# Shaping a minibinder against a DUF1893 protein

The target was a DUF1893 domain-containing protein from Bacillota, possibly a single domain of it. Its site consisted of an exposed strand edge and a neighboring helix.

Target sequence: MVYRQLGKTGLSADGAGLSRLRGRLEREDLTCIVQKGDRILTSRRRGIRPLLEWIAQGEDLRGASAADKIVGKAAALLYVLMGVKEVFAGTLSESGLAVLTRNGVQAEYAVLAPHIVNRAGTGLCPMEETVLAIDDPAAAYVALREKAEKLRHMTTQ

Starting minibinder, 84 residues: GDDDDDDEKYSSISFTGEEFYEAVKEYFDDPEDREIAKWFAKNMPAGTRVRQVGADPDNEEELKEFLRAMIRVARRMKKAAEAQ

Backbone model:
């Protein structure tokens, strides 16, 4: 039987429910939220540092649901490394969506953007530049941690 | 509220890879678009779904915009796979 369904699905999430996490993201002014069962991790910090820290801390997030304000390729690779099953993004980059779908992660978004730009709008975000040629999530994590550390030293000096 | 089911129809467009390929065949005649959609359907893990929240599936222009964006994503994915 040919299954024809586009945009008229009765889709329901049996897990944490992305619509609930999306609602919390907006109502609580969070930048990201990740939920696995009763465990819920949240942050209001911009960028991917919360994701890097949760990975470094060894959080067991396989099968979790995530909602995030902005997901580029960098964040997408980190969510794949965490093993989340589904992600909602307020804004999702085209390369981020490619990463999520290639790796079997259910992807929801409100806005799809060609790329994630820096604050000045003149080019790619530094983290996006860092992972342009990296498709392996573990390699991306290492490169992103190194970049984040370099950026911290630049701002403290 | 009480009308959540009705809001779903107006609030999202979604597809699996197979559904995307069928939609591209229905709405686009360009052989390259159809070929990349076919490739995407075969290279997207089974059961993986993409959803655009806030898009109206009954608005043909929004649906076509969604499909064009997904064709671009599929091309990006194929180029990345070929570079590896």
């Amino acid at each position: 039987m040919v299954y024809r369904q586009l945009g008229k699905t009765g889709l329901s999430a049996d897990g944490a429910g992305l619509s609930r996490l999306r609602g919390r993201l907006e109502r609580e002014d969070l930048t990201c939220i990740v939920q696995k069962g009763d465990r819920i991790l949240t942050s209001r910090r911009r960028g991917i540092r919360p994701l890097l820290e949760w990975i470094a801390q060894g959080e067991d997030l396989r099968g979790a649901s995530a909602a995030d304000k902005i997901v580029g390729k960098a964040a997408a690779l980190l969510y794949v490394l965490m093993g989340v099953k589904e992600v909602f993004a307020g804004t999702l980059s085209e390369s981020g969506l490619a990463v999520l779908t290639r790796n079997g992660v259910q992807a929801e978004y409100a806005v799809l953007a060609p790329h994630i730009v820096n604050r000045a709008g003149t080019g790619l975000c530094p983290m996006e530049e860092t992972v342009l040629a990296i498709d392996d999530p573990a390699a991306a994590y290492v490169a992103l941690r190194e970049k984040a550390e370099k950026l911290r030293h630049m701002t403290t000096q | 509220g009480d009308d959540d089911d009705d809001d779903e129809k107006y609030s999202s467009i979604s597809f699996t890879g197979e559904e995307f390929y069928e939609a591209v065949k229905e709405y686009f005649d360009d052989p390259e678009d159809r070929e990349i959609a076919k490739w995407f359907a075969k290279n997207m893990p089974a059961g993986t779904r993409v959803r655009q929240v806030g898009a109206d599936p009954d608005n043909e222009e929004e649906l076509k915009e969604f499909l064009r964006a997904m064709i671009r994503v599929a091309r990006r994915m194929k180029k990345a796979a070929e570079a590896q």

At the outset, R49, R51 and V53 in the binder's second strand made backbone hydrogen bonds along target residues A107 to Y109. The binder's fourth helix lay against the target helix bearing E94, L97, A98 and R102.

All structures and binding effects here were computed, and experiments might show something different. Each design added mutations to the running best, initially the starting minibinder, and they were carried forward only where stated.

## Design 1

With S14V, R49G and V73I, predicted affinity fell. In the binder's second strand, G49 still paired with target A107 but lacked the arginine's hydrogen bond to target Q106. I73 met the same target residues as valine had, V14 remained peripheral, and the binder shifted. The lost bond and glycine's flexibility may have weakened the strand pairing.

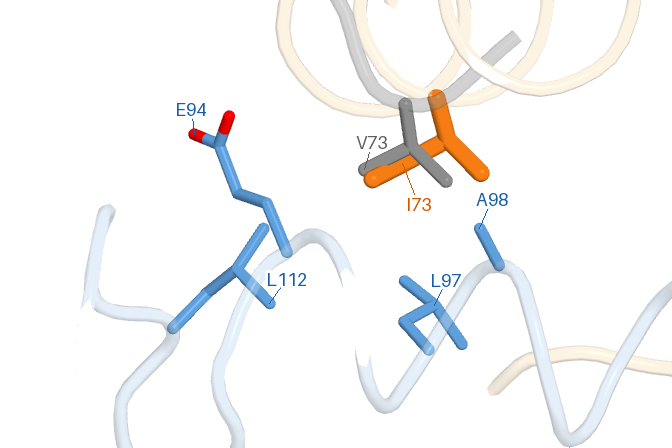
V73I, with the old side chain in gray, the new one in orange, and target E94, L97, A98 and L112 in blue. In every panel, a dashed line is a polar contact in that particular model; a bond that most other predictions lack is treated as absent in the text.

## Design 2

Computed binding went down sharply with E19Y, R51K and R72E. Binder K51 preserved the strand pairing but not the salt bridge to target E108, suggesting that positive charge alone was insufficient. In the fourth helix, E72 replaced a salt bridge to target E94 with a like charge. Y19 lost touch with target Q5.

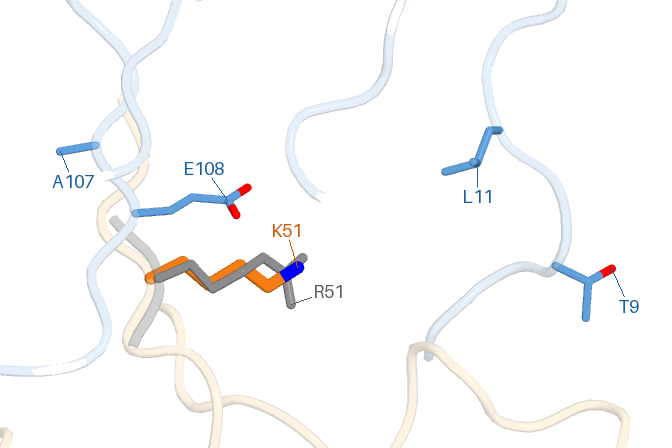
R51K beside target A107 and E108.

## Design 3

E8H, Q52E and M77H were predicted to impair binding severely. No reliable binding arrangement emerged, so the new contacts were unknown. Binder Q52 had rested on target Y109 and M77 on target R102, whereas E8 had no steady partner. Greater polarity at the two packing positions may have been costly.

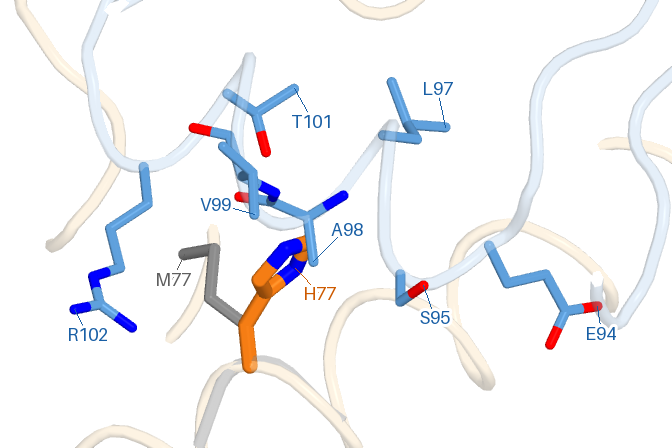
M77H laid onto the earlier pose, near target A98, T101 and R102.

## Design 4

The combination of F15L, R51Y and Q52E greatly reduced predicted binding, and the binder's placement became uncertain. Tyrosine could not reproduce the salt bridge from binder R51 to target E108. The contacts of binder F15 with target L6 and binder Q52 with target Y109 were also at stake, so the cause was not isolated.

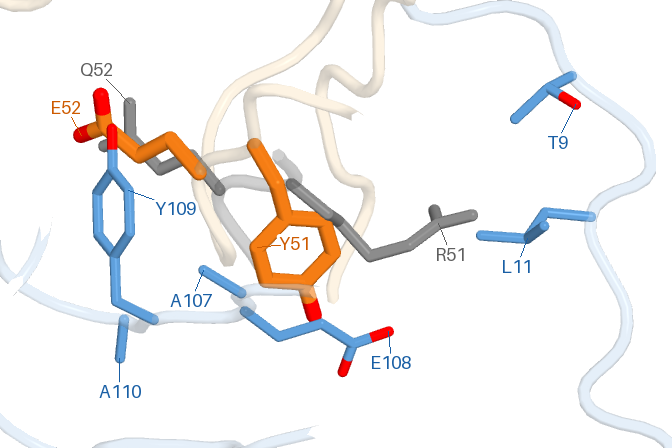
R51Y and Q52E superimposed on the earlier pose, with target E108 and Y109.

## Design 5

Predicted affinity fell with M70I, V73S and Q84R. In the fourth helix, I70 only grazed target L97, where methionine had packed. S73 hydrogen-bonded to the backbone of target E94 but gave up target L97 and A98. Terminal R84 traded a hydrogen bond with target D135 for a salt bridge. In the shifted complex, the polar gains apparently did not repay the lost nonpolar packing.

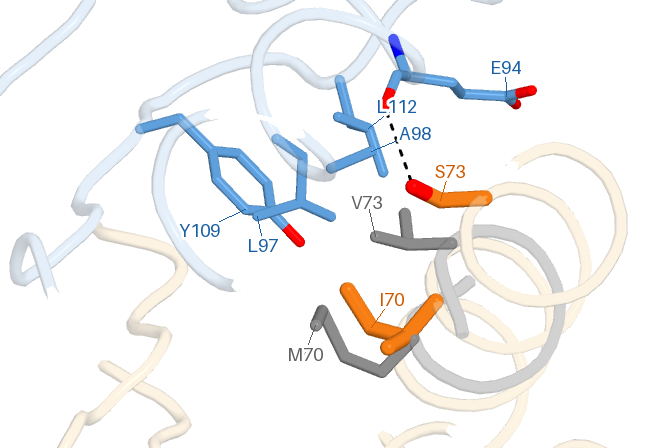
V73S and M70I facing target E94, L97, A98 and Y109.

## Design 6

I13N, S14N and G47S sent computed binding far down. These first-strand and loop positions had little contact with the target before or after, so their own interactions offered no explanation. The binder shifted, separating its T48 from target G104 and its M70 from target L97. An indirect effect on the binder's fold was possible.

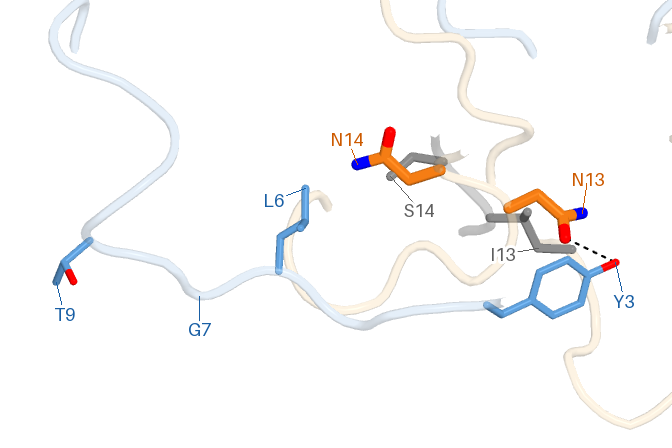
S14N and I13N near target Y3, L6, G7 and T9.

## Design 7

P45D, P57A and L63V were predicted to impair binding. Both loop prolines had supplied packing, P45 against target R102 and G104, and P57 against target K8. Their replacements merely brushed the target, as did V63 in the fourth helix. The rings may have offered both contact surface and loop rigidity.

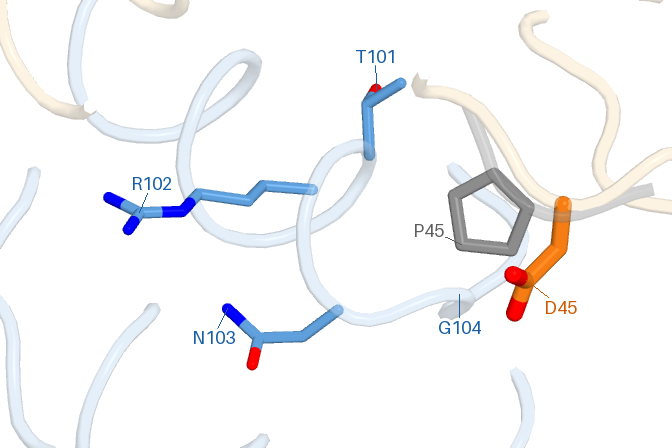
P45D beside target T101, R102, N103 and G104.

## Design 8

With E26Y, F66L and V73A, predicted binding was reduced. Binder Y26 lost the salt bridge to target R4, and A73 seemed too small to cover target E94, L97 and A98 as valine had. L66, like the phenylalanine before it, only skimmed target Y109. New packing between binder Y27 and target Y3 evidently did not compensate.

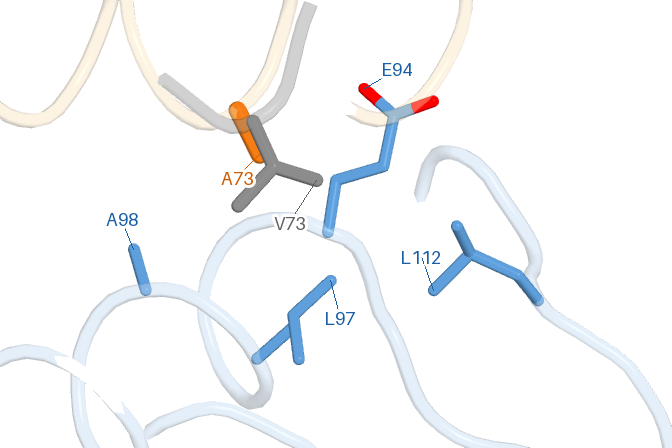
V73A opposite target E94, L97 and A98.

## Design 9

Predicted affinity fell steeply with G47Y, V73N and Q84R, and the complex could not be modelled with confidence. Asparagine put a polar amide where binder V73 had met target L97 and A98, a plausible mismatch. Tyrosine might also have strained the loop at binder position 47, while R84 replaced the hydrogen-bond partner of target D135.

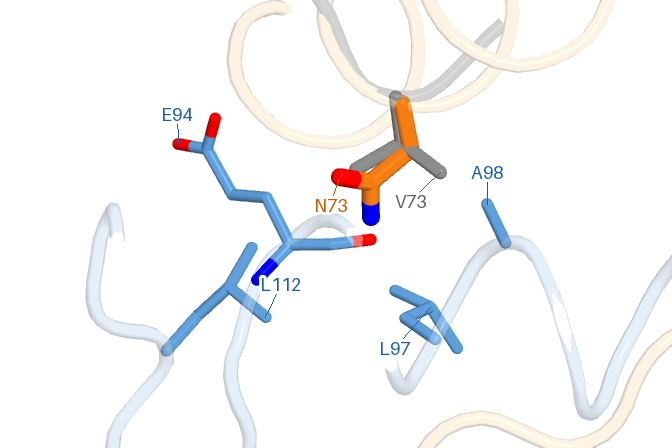
V73N placed on the earlier pose, with target E94, L97 and A98.

## Design 10

S12V, T48N and P57N greatly reduced predicted binding. In the binder's loops, N48 made only glancing contact where threonine had rested on target G104, and N57 no longer reached target K8. V12 lost a faint contact with target G7. The binder moved and the backbone bond from its R49 to target A107 disappeared, suggesting that these loops helped seat the strand.

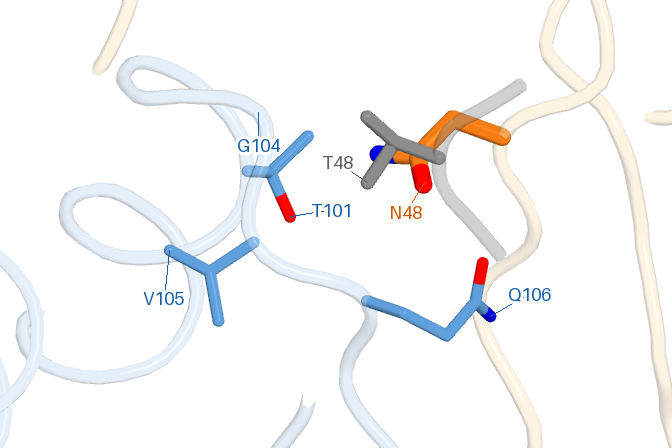
T48N near target T101, G104, V105 and Q106.

## Design 11

With G17P, V53R and M77L, computed binding went up, and this design became the running best. Binder R53 kept the backbone bond to target Y109 and the packing on target F88 and E108, and also reached target R22 despite their like charges. L77 added target A98 to the existing contact with target R102, while P17 had no steady partner.

The binder shifted, bringing its F40 onto target T101, while its M70 left target L97 and its R76 lost the salt bridge to target E94. Broader packing at positions 53 and 77 may have outweighed those losses, though neither mutation was tested alone.

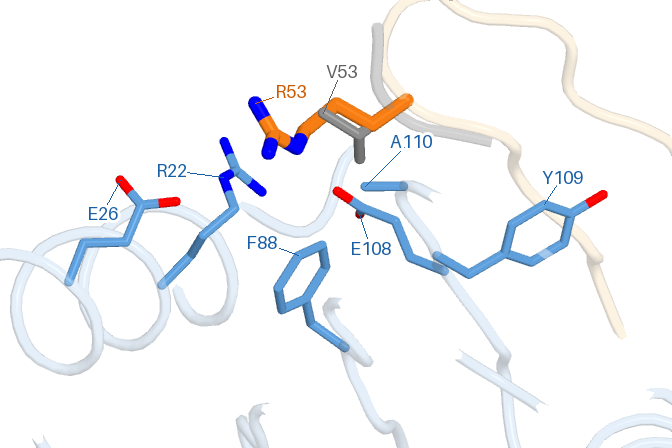
V53R among target R22, F88, E108 and Y109.

## Design 12

Y10D, S12Y and R51F were predicted to impair binding greatly. The binder adopted a different arrangement, in which F51 lay against target V111 and paired with target L112 instead of A107 and Y109. D10 and Y12 made little or no contact. The lost salt bridge from binder R51 to target E108 may have helped set the strand's register.

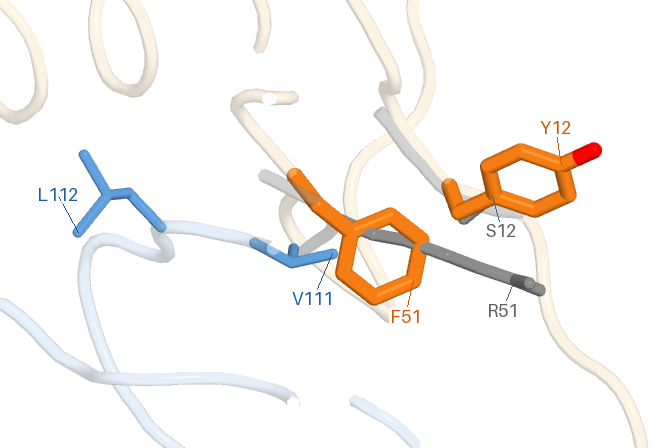
R51F and S12Y with target V111 and L112, the old binder laid onto the new pose.

## Design 13

Computed binding went down steeply with E8V, F15N and Q52Y, leaving no dependable structure of the complex. Binder F15 had contacted target V2, and E8 had lacked a steady partner. Binder Q52 had lain against target Y109 from within the paired strand, where a bulky ring might have fitted poorly.

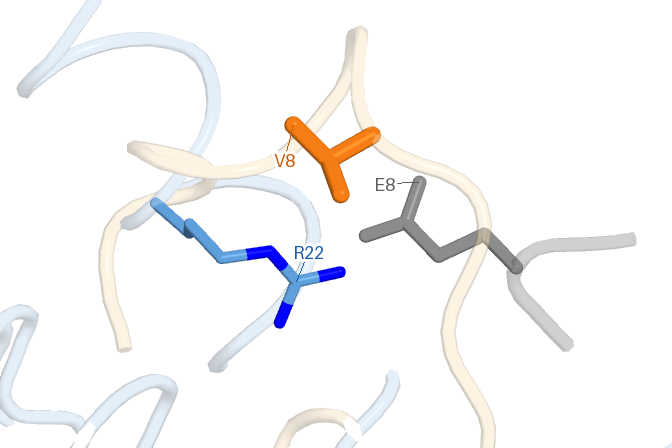
E8V overlaid on the earlier pose, with target R22.

## Design 14

E8D, R51P and R72Q brought a large fall in predicted affinity, and the binder could not be placed reliably. Proline lacks the backbone NH that binder R51 offered for strand pairing. The mutations also removed the salt-bridge partners of target E108 and E94. These losses seemed likelier causes than shortening binder E8, which had no steady contact.

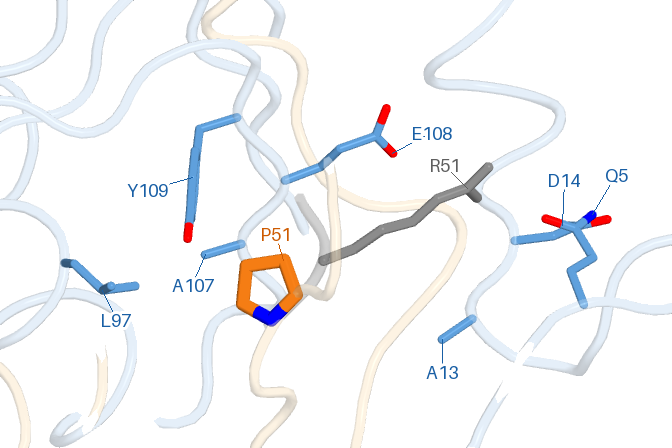
R51P set on the earlier pose, beside target A107, E108 and Y109.

## Design 15

Predicted affinity rose with F15L, T48V and A69G, making this design the running best. In the binder's loop, V48 retained target G104 and added target T101. Exchanging threonine's hydroxyl for a methyl plausibly suited this patch, although the effect was not isolated.

L15 lost contact with target V2, and G69 only brushed target L112, as alanine had. Elsewhere, binder F66 settled against target Y109 and binder R72 against target E94, while binder R53 left target F88.

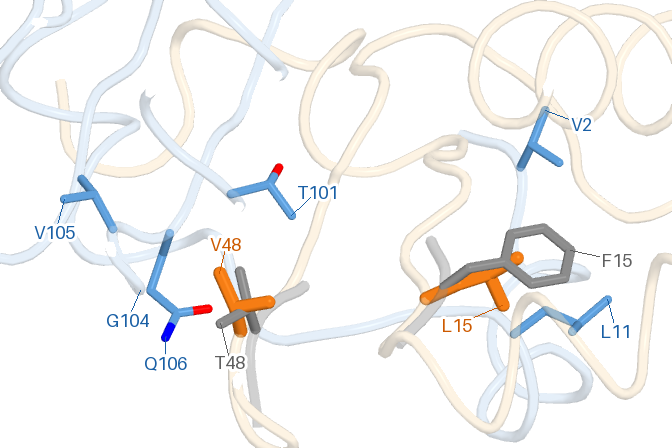
T48V and F15L with target V2, T101 and G104.

## Design 16

With E8D, S11A and R49F, predicted binding was greatly reduced, and no trustworthy placement was found. Of the three binder residues, only R49 had steadily engaged the target, at Q106 and A107. Those hydrogen bonds involved backbone atoms, so they did not readily explain the size of the loss.

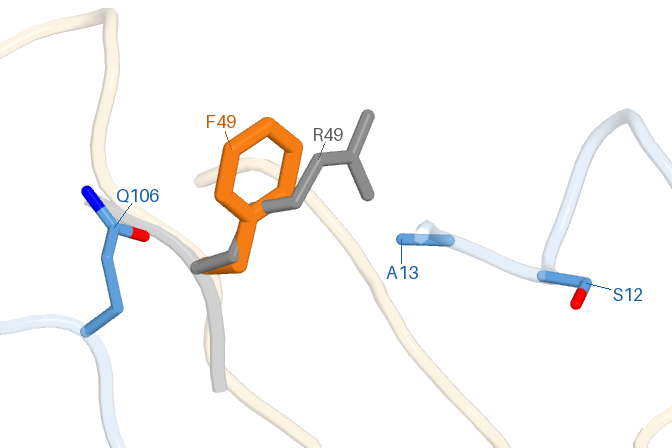
R49F laid onto the earlier pose, near target S12, A13 and Q106.

## Design 17

I13M, V73W and R76N were predicted to impair binding severely, and the binding geometry was left unresolved. Tryptophan was probably too large for the space binder V73 had occupied against target E94, L97 and A98. N76 shortened a side chain that had reached target S95, while binder I13 had made no steady contact.

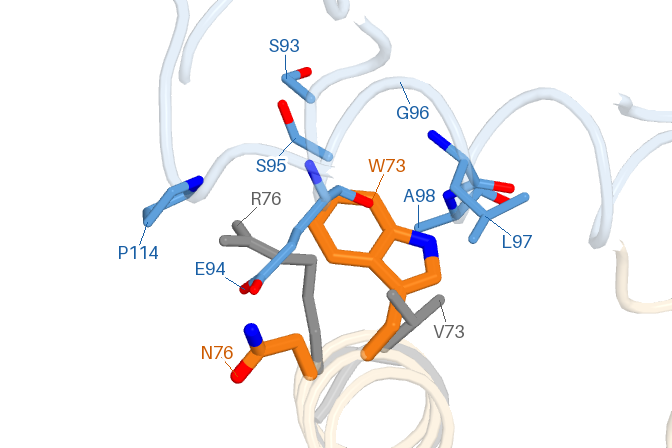
V73W and R76N superimposed on the earlier pose, facing target E94, S95, L97 and A98.

## Design 18

Computed binding went far down with D5E, S14W and R51V. None of the new residues held a steady contact, so position 51 lost both its strand pairing and its salt bridge to target E108. The binder shifted, and its R49 lost the bond to target Q106. Any relief from removing binder D5's like-charge approach to target E26 was apparently outweighed.

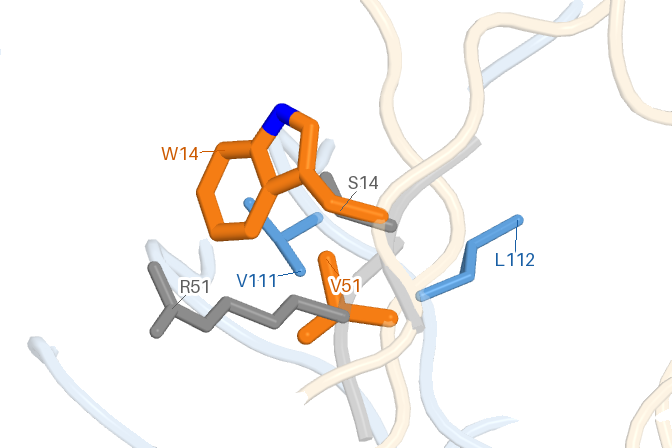
R51V and S14W with target V111 and L112, the old binder overlaid on the new pose.

## The final design and what the target favored

Design 15 was the best overall. It carried F15L, G17P, T48V, V53R, A69G and M77L, and its predicted binding was greatly improved over the start, with a confidently modelled interface.

Final sequence: GDDDDDDEKYSSISLTPEEFYEAVKEYFDDPEDREIAKWFAKNMPAGVRVRQRGADPDNEEELKEFLRGMIRVARRLKKAAEAQ

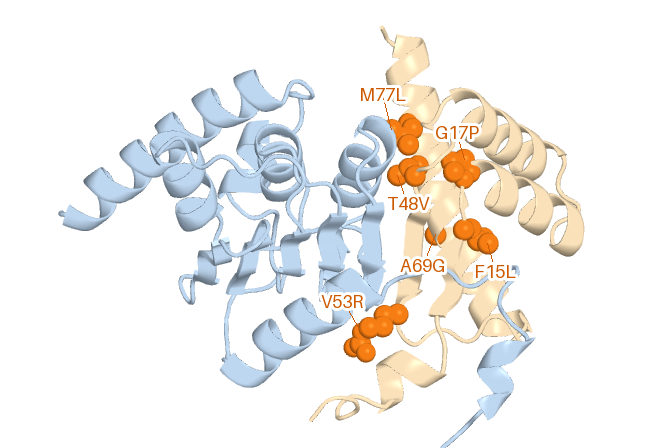
The final complex, with the target in pale blue, the binder in pale orange and side chains that differ from the start as orange spheres.

Because mutations always came in groups, preferences at single positions remained inferences. The predictions favored a binder strand, positions 49 to 53, paired with target A107 to Y109. Arginine at 51 bridged to target E108, and every design that replaced it, even with lysine, fared far worse. The favored strand also had arginine at 49, glutamine at 52 against target Y109, and arginine at 53 reaching target R22 and E108.

Beside the strand, the predictions favored modest nonpolar side chains: binder V73 on target L97 and A98, binder L77 on target A98 and R102, and binder V48 on target T101 and G104. They also favored keeping the binder's loop prolines at 45 and 57, and its positive R72 opposite target E94. The changes they disfavored were glycine, proline or aromatic substitutions in the paired strand, polar replacements at 48, 73 or 77, and anything smaller or larger than valine at 73.